Notebook on a minibinder for a DUF2147 domain-containing protein from Bacteroidota

The chemical problem at this site was one of mixed company. The target offered a cluster of positively charged arginine and lysine side chains, and close beside it aromatic rings, a few greasy side chains and some exposed backbone. A binder had to answer the charge without burying charges of its own unpaired, and still lay enough flat, nonpolar surface against the rings. The binder studied here was a minibinder of 86 residues. Everything said below about structure and binding was inferred by computation; none of it was observed at the bench.

Target sequence: MKYILLIALTFLFATQTRSHAKTLHTGSHVFTIQWISFNKASPGSVSIKSLGEDEYSIEGGQTDPATKEYVTIKGTFLDKGYTLKFNGRILSKINTINGGRPCERTGLSIFKATGTRKYWRLQQMLNCDGETTDYIDIFF

Starting binder sequence: MDIEIKRFKNEKTKTIKYAIEIAYPANEDTEIEIRVDVSKNKLTLFKQEFFPNDFTVRIVKVELDDLDEDLRELVEFLIKKVRELL

In the starting model, the binder's first three strands faced the charged patch. Its E4, E21 and E33 paired with the target's R117, with E21 and E33 also reaching R121, while E31 paired with the target's K118. Binder K6 and F8 covered the target's M125, and F46 sat against Q34 and W35. Each round below changed the parent sequence, meaning the best design so far.

Round 1 combined E31P and Q48L. E31, on strand 3, had paired its negative charge with the target's K118, and Q48, on strand 4, had rested against F139. For this binder, E31P with Q48L was predicted to hinder binding severely, so the parent sequence stood. P31 made no lasting contact with the target, L48 only grazed F139, and the neighboring E33 lost its salt bridge to R117. Proline carries no charge to offer K118 and fits poorly within a strand, which probably contributed, though the two mutations were not separated.

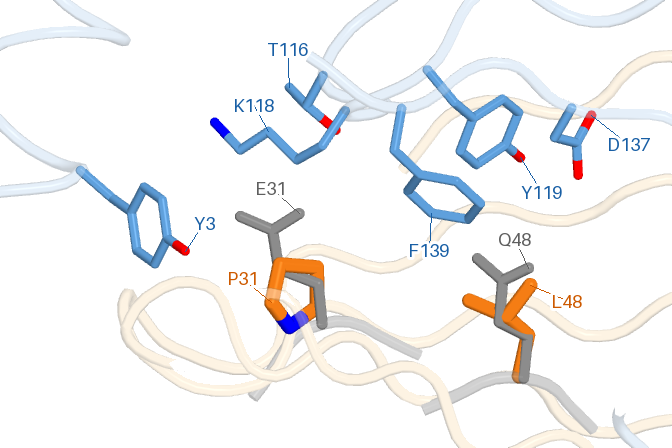
Close-up of E31P and Q48L, old side chains gray, new ones orange and target residues Y3, T116, K118, Y119, D137 and F139 blue. Each close-up shows one of several predicted models, with close polar atoms joined by dashes; a bond that most other predictions lack is treated as absent in the text.

Round 2 combined D2E and E21Q. D2, on strand 1, had lain against the target's G115 and hydrogen-bonded to T116, both side chain and backbone. E21, on strand 2, had formed salt bridges with R117 and R121 and lain against Y135. Binding of the binder after D2E and E21Q was predicted to be better than that of the parent, and the double mutant became the new parent sequence. E2 kept the old contacts and added a salt bridge with R117; Q21 gave up its salt bridges but hydrogen-bonded to Y135. The longer acid at position 2 probably reached the arginine more easily, but the gain belonged to the pair.

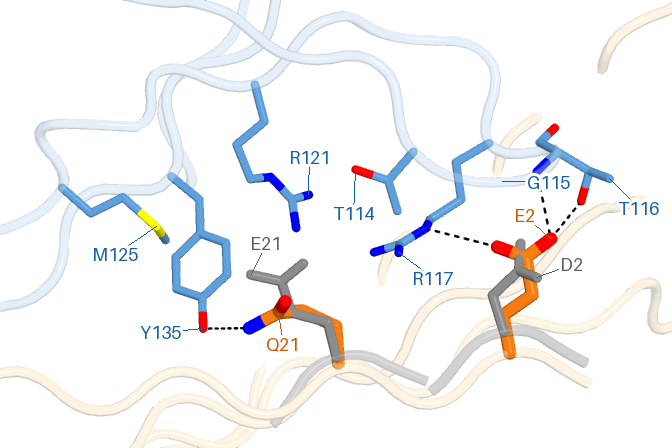
Close-up of D2E and E21Q, with target residues T114, G115, T116, R117, R121, M125 and Y135 drawn.

Round 3 combined N10R, A19V and R58E. N10, on strand 1, had touched the target's G130 and hydrogen-bonded to its backbone. A19, on strand 2, had made only slight contact with T133 and Y135, and R58, on strand 5, had rested against N39. Flag on N10R, A19V and R58E: possible affinity loss, and a large one by prediction. The parent was kept. R10 did find a salt bridge with the target's E131, and V19 touched T133 and Y135 more fully, but the binder shifted on the target, and K6 lost M125 while F8 lost L126. The new charge pair may not have repaid the lost nonpolar contact.

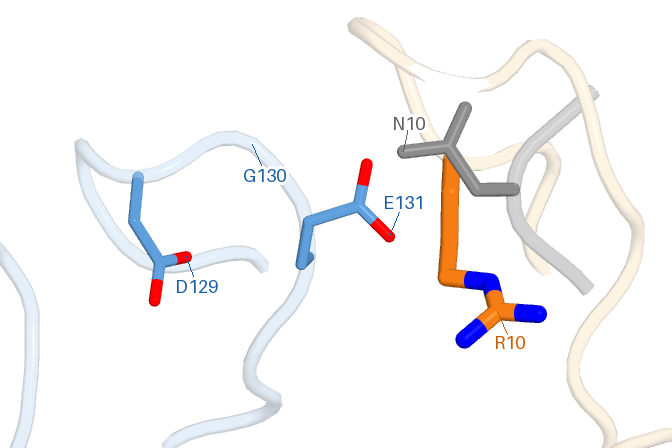
Close-up of N10R, with target residues D129, G130 and E131 drawn.

Round 4 combined E4Q and D37N. E4 had held a salt bridge with the target's R117; D37, on strand 3, had hydrogen-bonded to T133 and Y135 and lain against Y135. Variant E4Q with D37N, scored against the target: a large predicted loss in affinity, leaving the parent in place. N37 kept all the contacts of D37. Q4 hydrogen-bonded to R117 and T114, but a neutral amide cannot form a salt bridge, and that lost charge pairing is the likelier weakness.

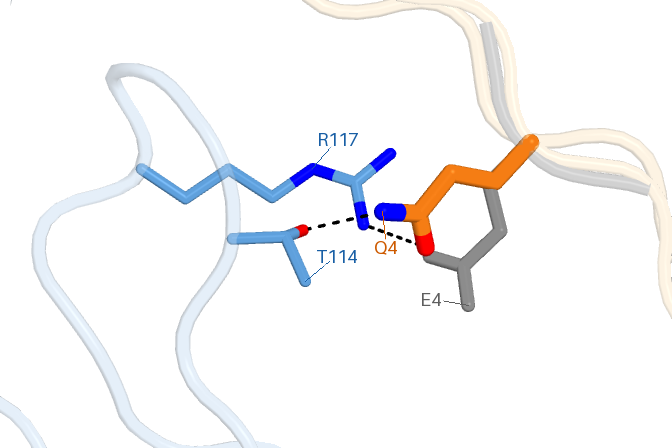
Close-up of E4Q, the old binder laid onto the new pose, with target residues T114 and R117 drawn.

Round 5 combined E4D and F46Y. E4 again started from its salt bridge with R117, and F46, on strand 4, from its place against Q34 and W35. So here's the deal with the E4D and F46Y variant: it was predicted to bind the target much worse, and it was dropped. D4 still paired with R117, while Y46 kept W35 but lost Q34. Those small differences hardly explain so large a drop.

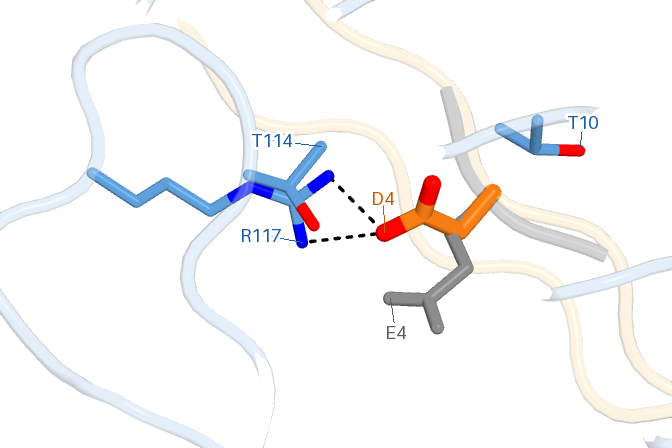
Close-up of E4D, the old binder laid onto the new pose, with target residues T10, T114 and R117 drawn.

Round 6 combined E31K and R58F. E31 had been paired with the target's K118, and R58 had rested against N39. For this binder, E31K with R58F was predicted to hinder binding strongly, and the parent sequence did not change. K31 still lay against K118, and F58 held no lasting contact. Two lysines side by side repel each other, a plausible reason for at least part of the loss.

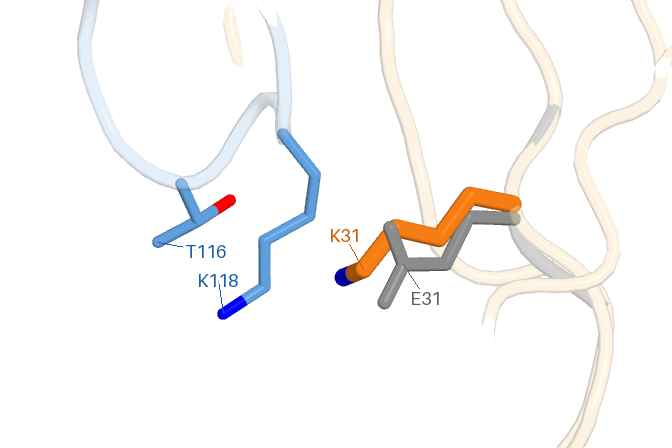
Close-up of E31K, with target residues T116 and K118 drawn.

Round 7 combined K17N and I20N, both on strand 2. K17 had hydrogen-bonded to T133 and to the backbone of the target's E131; I20 had only brushed Y135. Binding of the binder after K17N and I20N was predicted to be worse than that of the parent, which was retained. N17 kept the bond to the E131 backbone but not the one to T133, and K6 lost its contact with M125. Asparagine is shorter than lysine and uncharged, which may account for some of this.

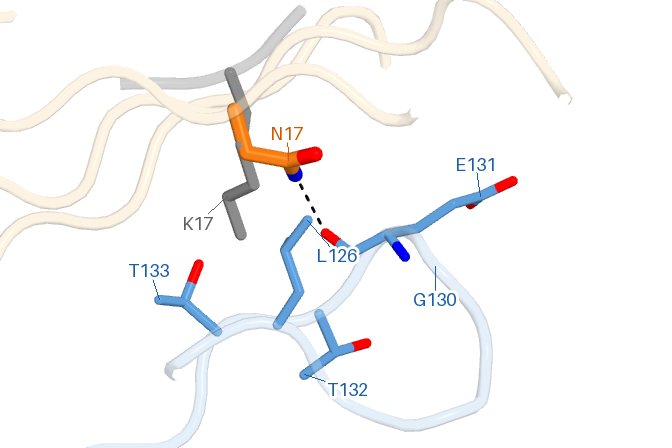
Close-up of K17N, with target residues L126, G130, E131, T132 and T133 drawn.

Round 8 combined E4R, K17E and F50L. E4 had its salt bridge with R117, K17 its hydrogen bonds to T133 and the E131 backbone, and F50, on strand 4, its contact with K118 and F139. Flag on E4R, K17E and F50L: possible affinity loss, predicted to be large. The parent carried on. The model did not settle on a placement that could be trusted, so no new contacts can be read. Charge offers an inference: E4R set a positive side chain near the target's R117, and K17E a negative one near E131.

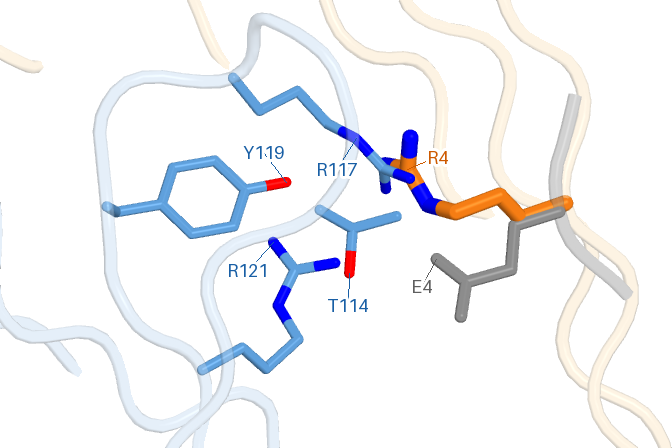
Close-up of E4R, the variant laid onto the earlier design's pose, with target residues T114, R117, Y119 and R121 drawn.

Round 9 combined R35L, F50H and K61Q. R35, on strand 3, had lain against Y135 and formed a salt bridge with D137, but it also sat close to the target's R121, a like charge. F50 had covered K118 and F139, and K61, on strand 5, had made slight contact with S37. Variant R35L with F50H and K61Q, scored against the target: a predicted gain in affinity, and it became the new parent sequence. L35 kept its contact with Y135, H50 kept both of its neighbors, and Q61 touched nothing lastingly. Q21 now hydrogen-bonded to R121 instead of Y135, and P52 came to rest against K118. Relief from the clash of charges at R121 may have outweighed the lost D137 pairing, though the three mutations were never separated.

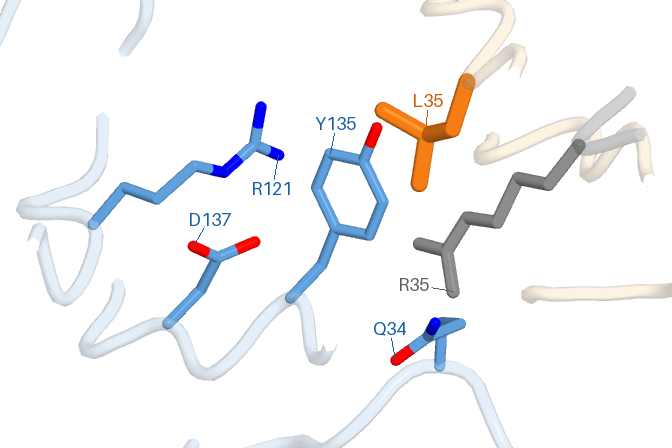
Close-up of R35L, with target residues Q34, R121, Y135 and D137 drawn.

Round 10 combined D37S and V57I. D37 had hydrogen-bonded to T133 and Y135 and lain against Y135; V57, on strand 5, had sat against V30 and F139. So here's the deal with the D37S and V57I variant: it was predicted to bind the target much worse, and the parent stayed. S37 retained only slight contact with T133, I57 lost V30, and P52 lost K118. Serine's shorter, uncharged side chain could explain the first of these losses.

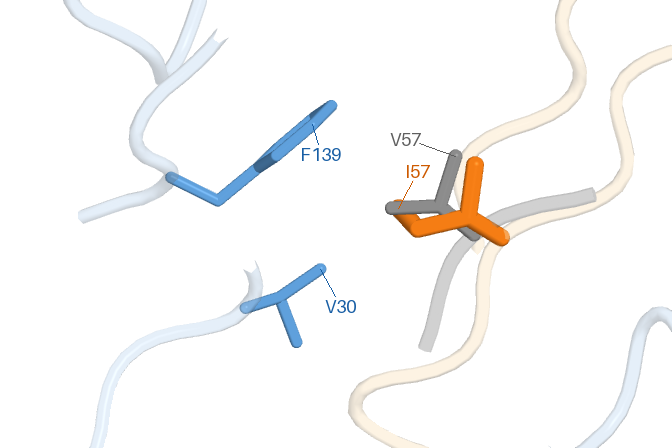
Close-up of V57I, with target residues V30 and F139 drawn.

Round 11 combined A19V, L35N and L86M. A19 had made slight contact with T133 and Y135, L35 had lain against Y135, and L86 had touched nothing. For this binder, the A19V, L35N and L86M set was predicted to hinder binding badly, and it was set aside. V19 filled in against T133 and Y135, and N35 kept Y135 while hydrogen-bonding to R121. Meanwhile Q21 lost both R121 and Y135, and P52 lost K118. A polar amide is probably a poorer partner than leucine for the aromatic ring.

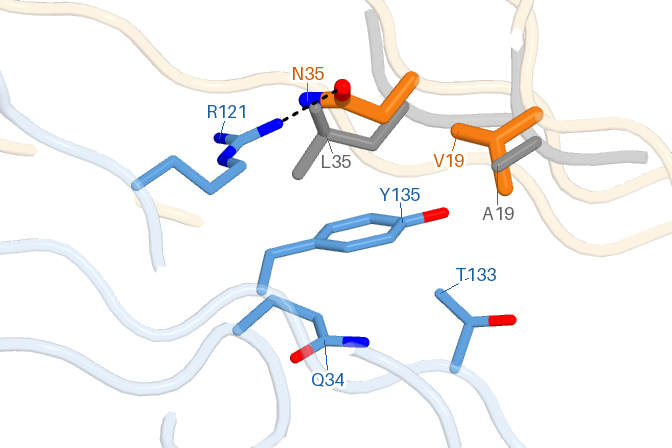
Close-up of L35N and A19V, with target residues Q34, R121, T133 and Y135 drawn.

Round 12 combined K17V, A19V and A23L, all on strand 2. K17 had lain against E131 and hydrogen-bonded to its backbone and to T133, A19 had made its slight contacts, and A23 had rested against R117. Binding of the binder after K17V, A19V and A23L was predicted to be on par with that of the parent, which was not replaced. V17 kept only the contact with E131, V19 gained fuller contact with T133 and Y135, and L23 stayed on R117. The added nonpolar surface may have offset the lost hydrogen bonds.

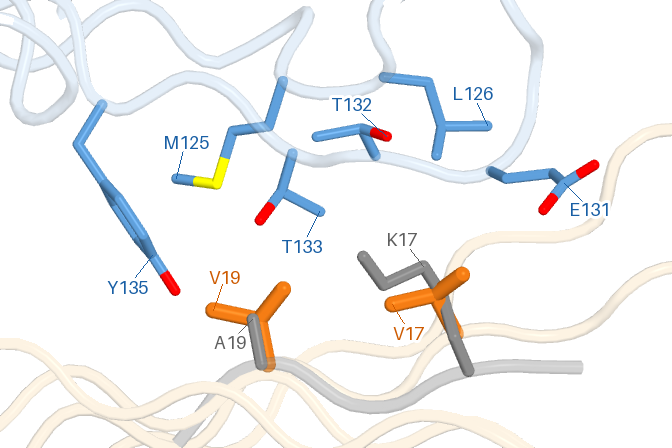
Close-up of K17V and A19V, with target residues M125, L126, E131, T132, T133 and Y135 drawn.

Round 13 combined E11S, E33K and Q48V. E11 had made no lasting contact, E33 had formed salt bridges with R117 and R121 and a hydrogen bond to Y119, and Q48 had rested against F139. Flag on E11S, E33K and Q48V: possible affinity loss, again a large one by prediction. The parent held. No reliable placement emerged, so the contacts are silent. Reversing the charge that faced two arginines is the natural suspect.

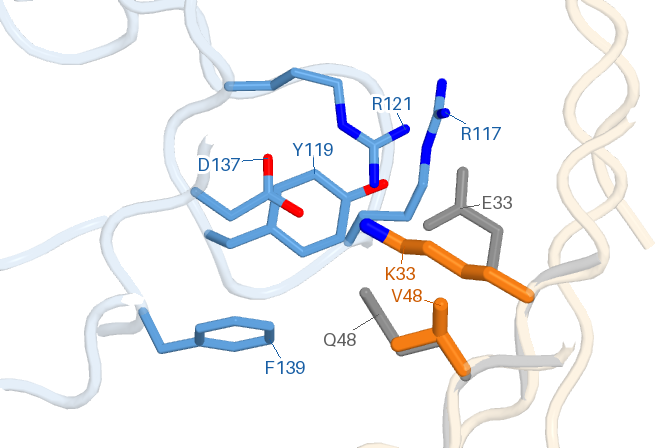
Close-up of E33K and Q48V, the variant laid onto the earlier design's pose, with target residues R117, Y119, R121, D137 and F139 drawn.

Round 14 combined L35N and V57I. L35 had lain against Y135, and V57 against V30 and F139. Variant L35N with V57I, scored against the target: a large predicted loss in affinity, so the parent remained. N35 again hydrogen-bonded to R121 and kept Y135, and I57 again lost V30. E33 also lost its salt bridge with R117, and P52 its contact with K118. Swapping a nonpolar side chain for a polar one beside Y135 may have contributed once more.

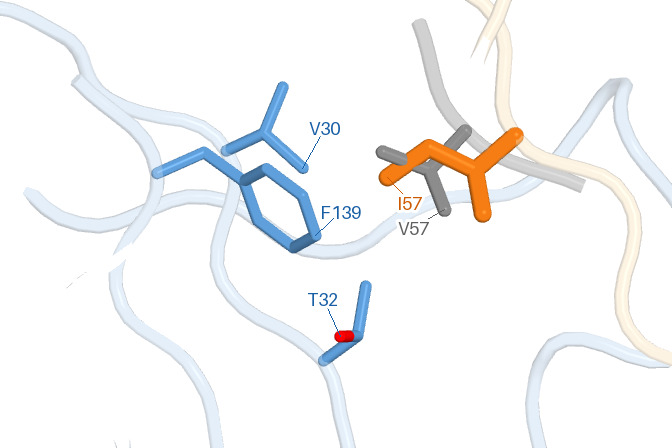
Close-up of V57I, with target residues V30, T32 and F139 drawn.

Round 15 combined E33R, D37N and P52G. E33 had paired with R117 and R121 and bonded to Y119, D37 had engaged T133 and Y135, and P52 had rested against K118. So here's the deal with the E33R, D37N and P52G variant: it was predicted to bind the target far worse, and it went no further. The modelled placement was too uncertain to interpret. Arginine facing two arginines would be expected to repel them.

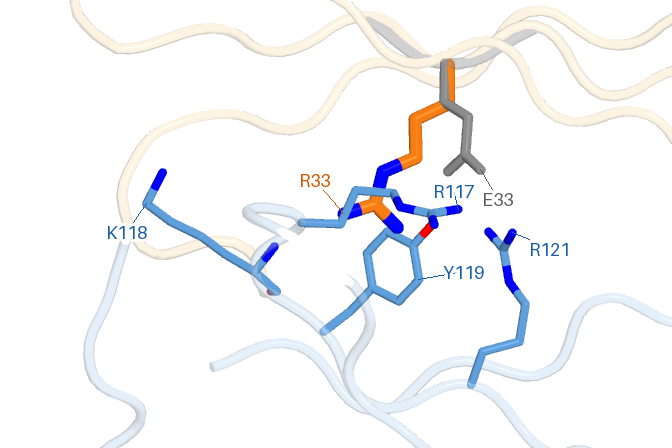
Close-up of E33R, the variant laid onto the earlier design's pose, with target residues R117, K118, Y119 and R121 drawn.

Round 16 combined A19V and D37S. A19 had made slight contact with T133 and Y135, while D37 had hydrogen-bonded to both and lain against Y135. For this binder, A19V with D37S was predicted to be binding-neutral, and the parent was kept. V19 now touched M125, T133 and Y135, while S37 held its hydrogen bond to T133 but let go of Y135. The extra nonpolar contact from valine may have made up for what serine lost.

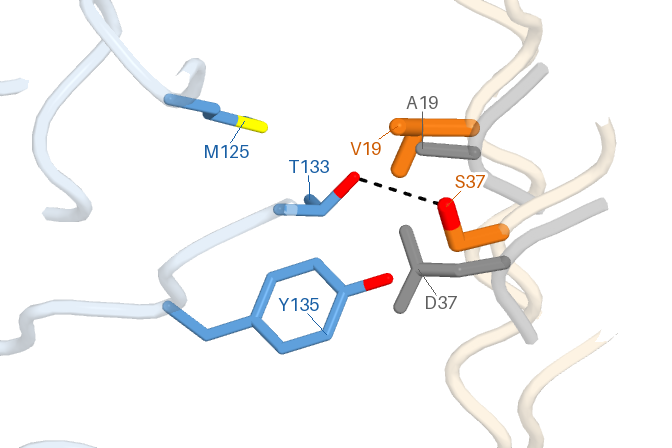
Close-up of D37S and A19V, with target residues M125, T133 and Y135 drawn.

Round 17 combined E2D, Q21I and E33K. E2 had touched G115 and T116, hydrogen-bonded to T116 and paired with R117; Q21 had hydrogen-bonded to R121 and lain against Y135; E33 had paired with both arginines and bonded to Y119. Binding of the binder after E2D, Q21I and E33K was predicted to be much worse than that of the parent, which stood unchanged. The model again gave no dependable placement. Lysine at position 33 would be expected to repel R117 and R121, but the other two mutations may have added to the loss.

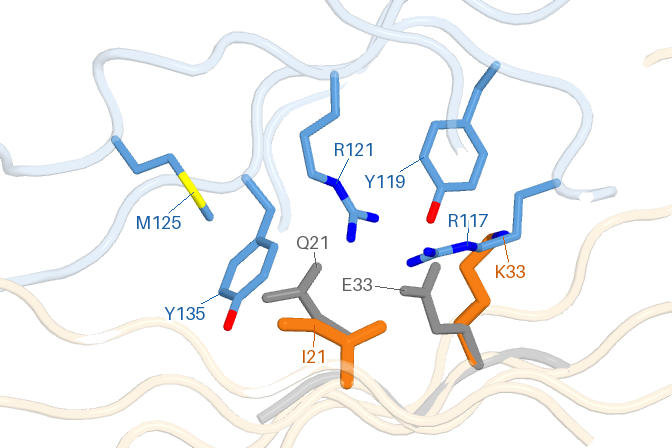
Close-up of E33K and Q21I, the variant laid onto the earlier design's pose, with target residues R117, Y119, R121, M125 and Y135 drawn.

The best design overall was therefore the parent from round 9, carrying D2E, E21Q, R35L, F50H and K61Q. It was predicted to bind far better than the starting design.

Final binder sequence: MEIEIKRFKNEKTKTIKYAIQIAYPANEDTEIEILVDVSKNKLTLFKQEHFPNDFTVRIVQVELDDLDEDLRELVEFLIKKVRELL

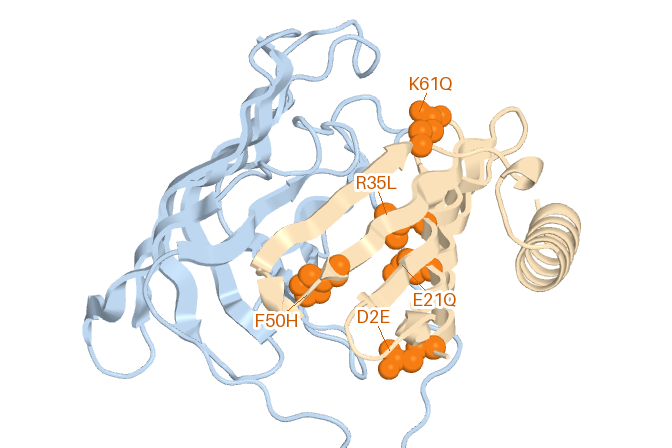
The whole final complex, target pale blue and binder pale orange, with the side chains that differ from the start shown as orange spheres.

Taken together, the predictions favor a binder that meets the target's R117, K118 and R121 with acids. Position 33 wants glutamate: every variant with lysine or arginine there fell far behind. Positions 4 and 31 also appear to want glutamate, since every replacement tried came with a large predicted loss, though always alongside other mutations. Glutamate at position 2 came with a gain, and it touches T116 as well as R117. Not every site near the arginines needs a charge, however, as glutamine at 21 was part of a better design.

Beside Y135, the predictions favor leucine at 35 over arginine or asparagine, with the same caution about combined mutations. Valine at 57, against V30 and F139, looks worth keeping: isoleucine appeared only in much weaker variants, and one of its partners, D37S, was neutral when paired with A19V instead. K6 and F8 on M125, and F46 on Q34 and W35, supply the rest of the nonpolar contact. Positions 17, 19 and 37 seem more forgiving, since K17V, A19V and D37S each appeared in a neutral combination, but asparagine or glutamate at 17 came with losses. What the predictions most clearly advise against is a positive charge placed opposite the target's arginines and lysine.